# A nanobody interface on enamine/imine deaminase

The surface of enamine/imine deaminase covered by this nanobody is largely helical, with smaller contributions from adjoining loops. It mixes hydrophobic side chains with lysines and glutamates. All structures here are modelled, and all effects on binding are computed from those models rather than measured.

Target sequence: MRKLISSGSHLEEPIGFSRACRVGNLISVSGTAPIKDGQTAYIGDVYAQTKYCMELSMKAILEAGGEPAGIIRTRIMLTDISRWEEAAKAHGELFSTIKPACTFVEVSRFIDLAWLVETEMDCVLG

Starting nanobody sequence: EVQLVESGGGLVQPGRSLTLSCAASGFISDNIMMGWYRQAPGKQRELVAAIISGVTYYADSVKGRFTISRDNAKNSIYLQMNSLRPEDTALYYCARLLSDPEVGGRVWGQGTQVTVSS

The two are predicted to dock like this:
Amino acid sequence: MRKLISSGSHLEEPIGFSRACRVGNLISVSGTAPIKDGQTAYIGDVYAQTKYCMELSMKAILEAGGEPAGIIRTRIMLTDISRWEEAAKAHGELFSTIKPACTFVEVSRFIDLAWLVETEMDCVLG
Amino acid sequence: EVQLVESGGGLVQPGRSLTLSCAASGFISDNIMMGWYRQAPGKQRELVAAIISGVTYYADSVKGRFTISRDNAKNSIYLQMNSLRPEDTALYYCARLLSDPEVGGRVWGQGTQVTVSS
């Protein structure tokens, strides 16, 4: 059974995407930007933006009926890979026991220049 | 090992409020996801609220009526339950929803009973 989780973004309908999509026991969470109440949060702060993006993604996993223990993949996209250690600190604080498959990668930029980070996650229900 | 002790349950009339408390014996930081589950007789356990740092989750059945909060100084989390309905009757459990697969489904303590009836 297919279940779609919305972030409330007005862009979801015209572009055709969801915050998260679940089919059976598999949940995929879209690239998640550090947006709080319609504004970019923690401007200039890679650690705080990474932590916040991952927390938003974990909320979407809960909304889809998953649990953090089932997270098997994280992907952290940065506009400046030299700051990877700041992002890695946030990731380690959340996932030091779960130890999902993880990727850090540099991207040229995101839609909003104030976004230093976006994150993706996959989760499998046991 | 963290031990969690729930309190604050009771018998209340529909429309009234209760505040549940969960005291932790071990360290709980903003980076640890905490939550409240409930289980009604004959029903599966369900997650009703969760909090990690400043991000909260609520089940649809309780949105707008329940509020989860954390007080790090008291090493505690709370569930404010307003506008209670008979359907909220359940045994309520505090839990770590965390990064450890072995803990994800665990319930600590005995829980605290909430009964909503006329």

Residues are numbered sequentially along each chain, not by an antibody convention. Each mutant is made from and compared with the working design, the best sequence up to that point.

## Positions across the three CDRs

For S53M, in CDR2, the prediction is reduced binding. Methionine replaces a small hydroxyl side chain with a long hydrophobic one, but neither the starting nanobody nor the mutant is placed reliably on the target, so contacts cannot explain the result.

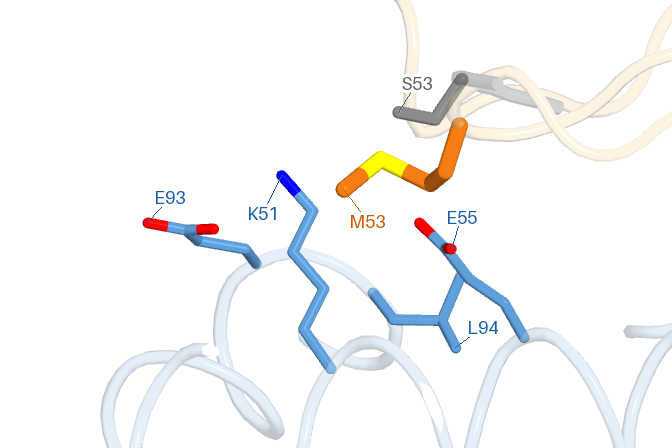
S53M near target K51, E55, E93 and L94, with the old binder laid onto the new pose (old side chain gray, new orange, target residues blue). Each close-up shows one of several predicted models, with close polar atoms joined by dashes; the description keeps to bonds found in a majority of the models.

Our model estimates that N31E, in CDR1, diminishes binding. The mutation exchanges a neutral amide for a longer, negatively charged side chain. With the binding mode still uncertain, the loss cannot be traced to a particular repulsion.

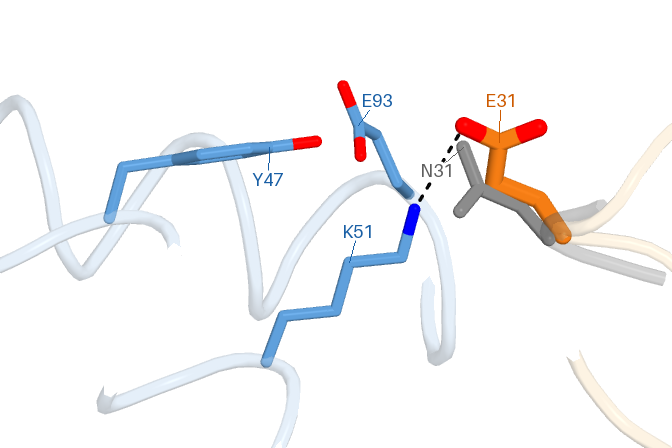
N31E with target Y47, K51 and E93.

The Y57R mutant is also predicted to bind the target worse. CDR2 gives up an aromatic ring for a flexible cation, again without a dependable structure in which to interpret the change.

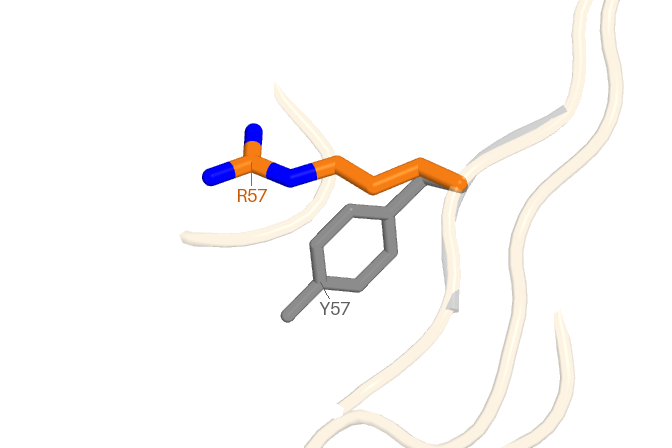
Y57R, with the old binder laid onto the new pose and no target residue close enough to draw.

For N31K/Y57N, the computed outcome is weaker binding. Binder position 31 now takes a positive charge while position 57 loses its ring. The complex remains poorly defined, and the two effects cannot be separated.

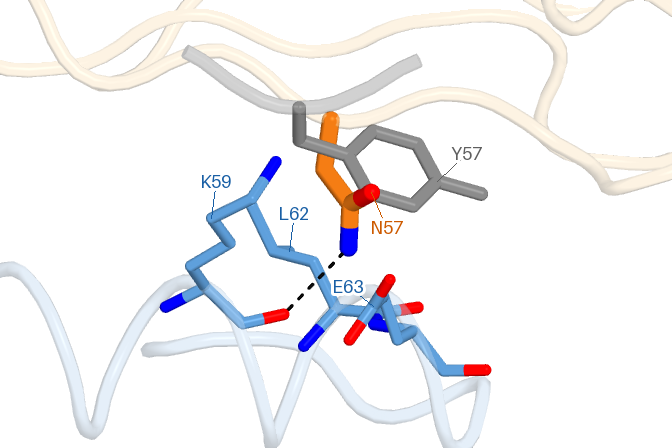
Y57N with target K59, L62 and E63.

The model estimates that L97V/G105N, in CDR3, lowers binding. Valine shortens a hydrophobic side chain and asparagine restricts the backbone more than glycine does, but there are no trustworthy contacts to show which matters. The starting sequence remains the working design.

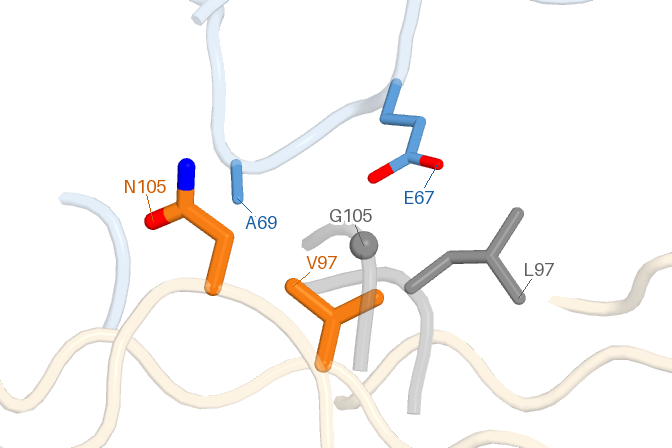
L97V/G105N near target E67 and A69, with the old binder laid onto the new pose.

## CDR2 beside target K36 and E55

The G54E mutant is predicted to bind the target far better. Where the glycine version has no reliable placement, binder E54 forms a salt bridge with target K36. A carboxylate reaching this loop lysine plausibly helps fix the nanobody in one orientation. G54E enters the working design.

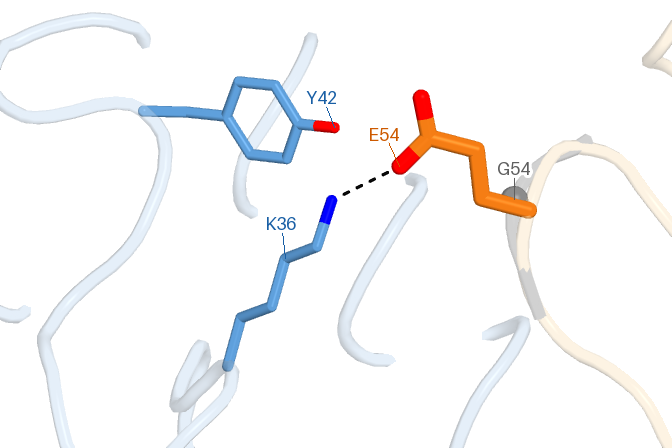
G54E with target K36 and Y42.

For the neighbouring S53G, the prediction is enhanced binding. Serine and glycine alike only graze target E55, but binder I52 gains packing against target M58. The benefit therefore seems indirect: glycine may permit a backbone conformation that lets the adjacent isoleucine settle onto the helix. S53G is carried forward.

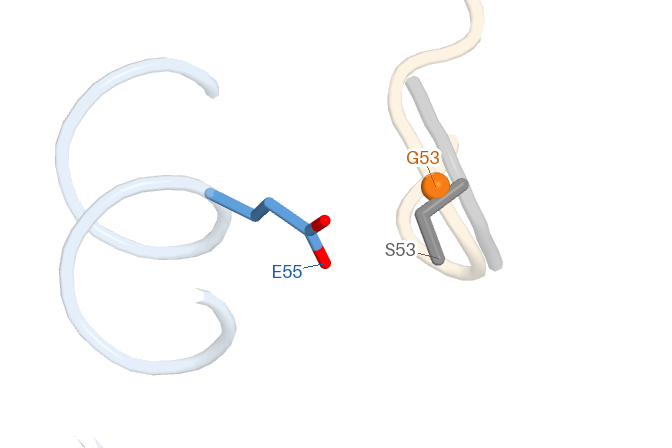
S53G with target E55.

## CDR3 and CDR2 around target M58

Our model estimates that L98M leaves binding essentially unchanged. Binder L98 rests against target M58, P68, L94 and I98, and methionine keeps all of these except L94. Elsewhere, binder I52 gains contact with target K59, and binder E54 makes a backbone hydrogen bond to target E55. These changes may roughly cancel, and the working design retains leucine.

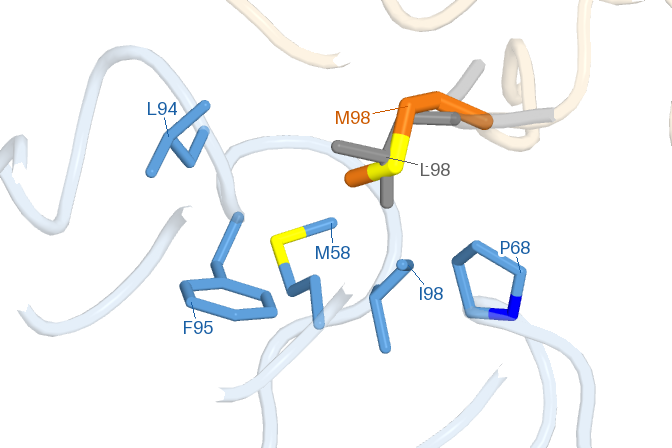
L98M with target M58, P68, L94, F95 and I98.

The G53A mutant is expected to bind the target far worse. Alanine, like glycine, hardly meets target E55, yet binder I52 loses its packing on target M58, and binder E54 its packing on target Y52. E54 also ceases to lie near the like-charged target E55, which evidently does not compensate. Both serine and alanine fare worse than glycine, suggesting that the loop benefits from glycine's backbone freedom. G53 stays.

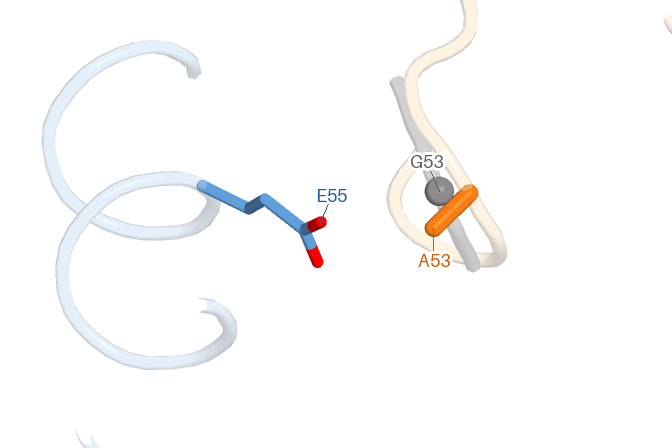
G53A with target E55.

## Polar contacts and CDR3 packing

For N31S, the prediction is no appreciable effect on binding. Binder N31 hydrogen-bonds to target K51 and E93 and lies against E93, whereas serine here merely brushes target L94. Losing these bonds costs little, perhaps because water satisfies the charged groups about as well. The mutation is not adopted at this step.

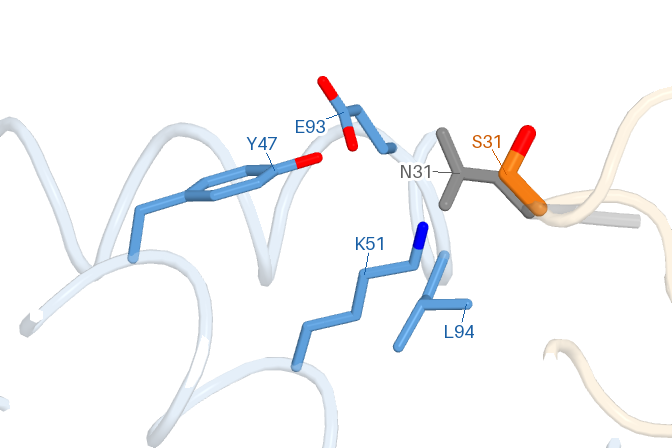
N31S with target Y47, K51, E93 and L94.

The model estimates that E54I/L97Y diminishes binding. Isoleucine preserves the packing of binder position 54 against target K36 and Y52 and removes the charge near target E55, but it forfeits the K36 salt bridge and a hydrogen bond to target Y42. Binder Y97 keeps leucine's contacts with target L62 and P68 and adds E67. Some packing appears elsewhere, while binder N31 loses its bond to target E93 and binder L98 leaves target M58 and P68. The missing salt bridge is a likely contributor, given G54E, although neither mutation is isolated. Both are set aside.

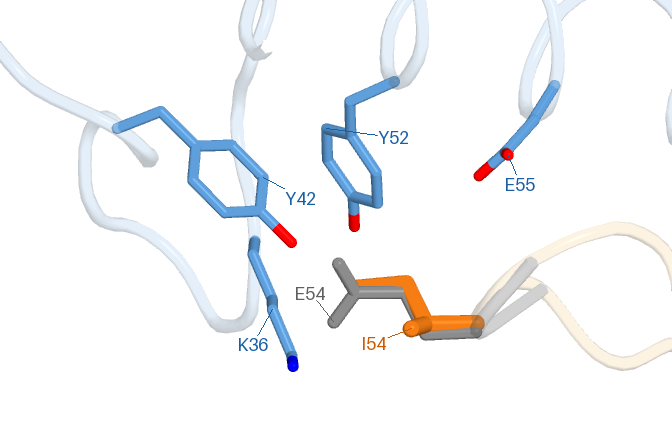
E54I with target K36, Y42, Y52 and E55.

The N31S/L98N mutant is predicted to bind the target better. Binder position 98 exchanges hydrophobic packing for polar contacts: asparagine hydrogen-bonds to the backbone of target L94, and its own backbone bonds to target T97. Binder P101 comes to rest on target I98, while binder I52 leaves target M58. This time binder S31 retains the bonds to target K51 and E93. Because N31S alone is neutral, the gain probably comes from L98N, possibly in cooperation with the serine. Both mutations join the working design.

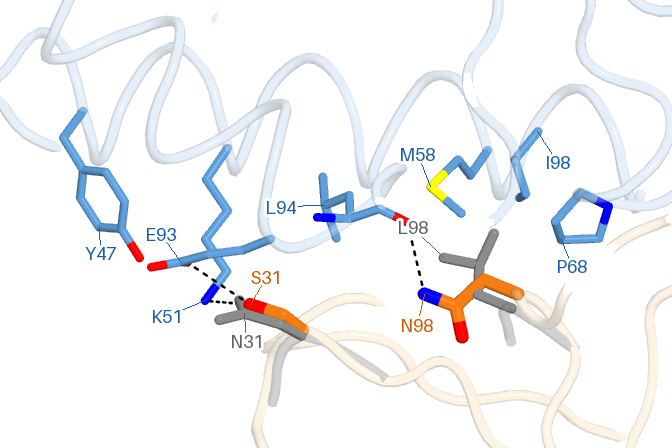
N31S/L98N with target K51, M58, P68, E93, L94 and I98.

## The target surface from L62 to P68

For L97M, the computed binding is about the same. Binder L97 contacts target P68, and the longer methionine reaches target L62 as well. Binder I52 regains target M58, but binder M33 loses that contact and binder S31 loses its bond to target K51. The position appears to tolerate a similar hydrophobic side chain without profiting from it, and leucine is retained.

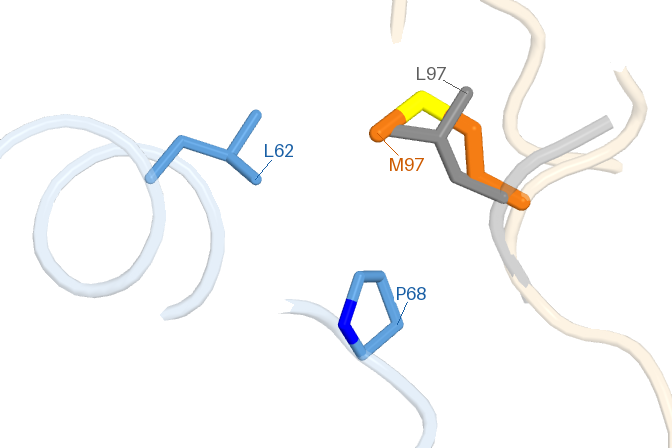
L97M with target L62 and P68.

Our model estimates that Y57F/L97K greatly diminishes binding. Binder F57 lies against target L62 and E63 as tyrosine does, but binder K97 abandons target P68 and only skims target T97 and I98. The nanobody shifts, and binder S31 loses its contacts with target K51 and E93, although binder I32 and I52 find new packing. A charged lysine is a poor partner for a proline ring and seems the likelier cause, but Y57F is not tested alone. Neither mutation is kept.

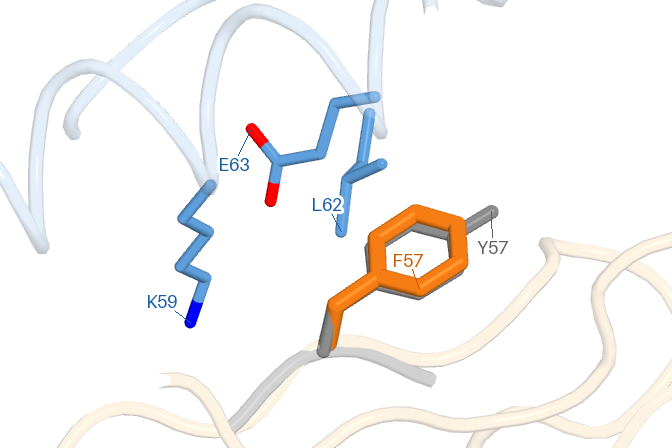
Y57F with target K59, L62 and E63.

The N98I/R106Y mutant is expected to bind the target worse. Isoleucine at binder position 98 touches target T97, but the hydrogen bonds to target L94 and T97 disappear. Binder Y106 hydrogen-bonds to and packs against target E67, replacing arginine's salt bridge. Binder S31 also loses its hydrogen bonds, and binder L97 its contact with target P68. Either mutation could account for the decline, and the working design is unchanged.

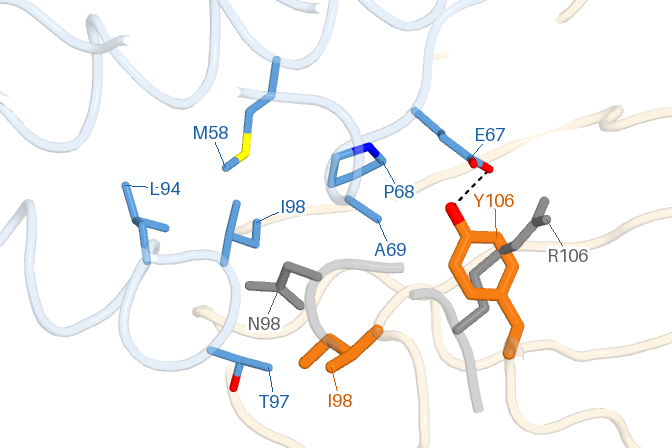
N98I/R106Y with target M58, E67, P68, A69, L94, T97 and I98.

## The interface as a whole

The best design overall carries N31S/S53G/G54E/L98N. It is predicted to bind far better than the starting nanobody, and its interface is modelled with confidence.

Final sequence: EVQLVESGGGLVQPGRSLTLSCAASGFISDSIMMGWYRQAPGKQRELVAAIIGEVTYYADSVKGRFTISRDNAKNSIYLQMNSLRPEDTALYYCARLNSDPEVGGRVWGQGTQVTVSS

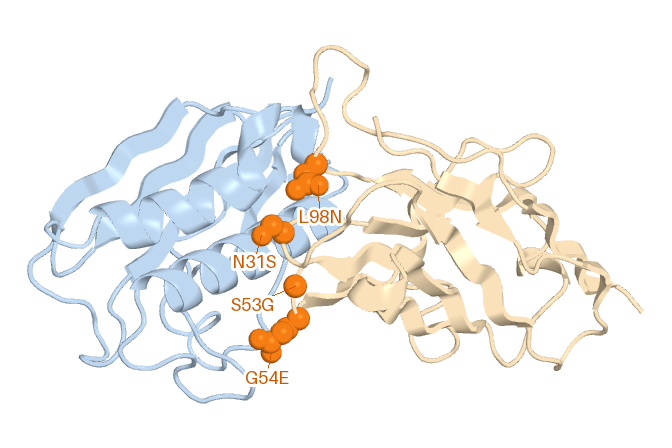
The final complex, with the target pale blue, the binder pale orange and the side chains that differ from the start as orange spheres.

In CDR2, the predictions favor a glutamate at binder position 54, paired with target K36 and Y42, and a glycine beside it at position 53. These preferences are the best supported, since each rests on a single mutation. In CDR3 they favor asparagine at position 98, at least alongside binder S31, for hydrogen bonding to target L94 and T97. Position 97 suits leucine or methionine against target P68.

The remaining contacts are less directly tested. Binder M33, L47 and Y57 gather around target L62, binder I52 and V55 lie against target E55, and binder P101 covers target A69 and I98. A small polar residue at binder position 31 meets target K51 and E93, and binder R106 pairs with target E67.

The predictions argue against adding even a small side chain at binder position 53. With less certainty, because the mutations occur in pairs, they also disfavor lysine at position 97, isoleucine in place of the polar residues at 54 or 98, and loss of the charge at 106.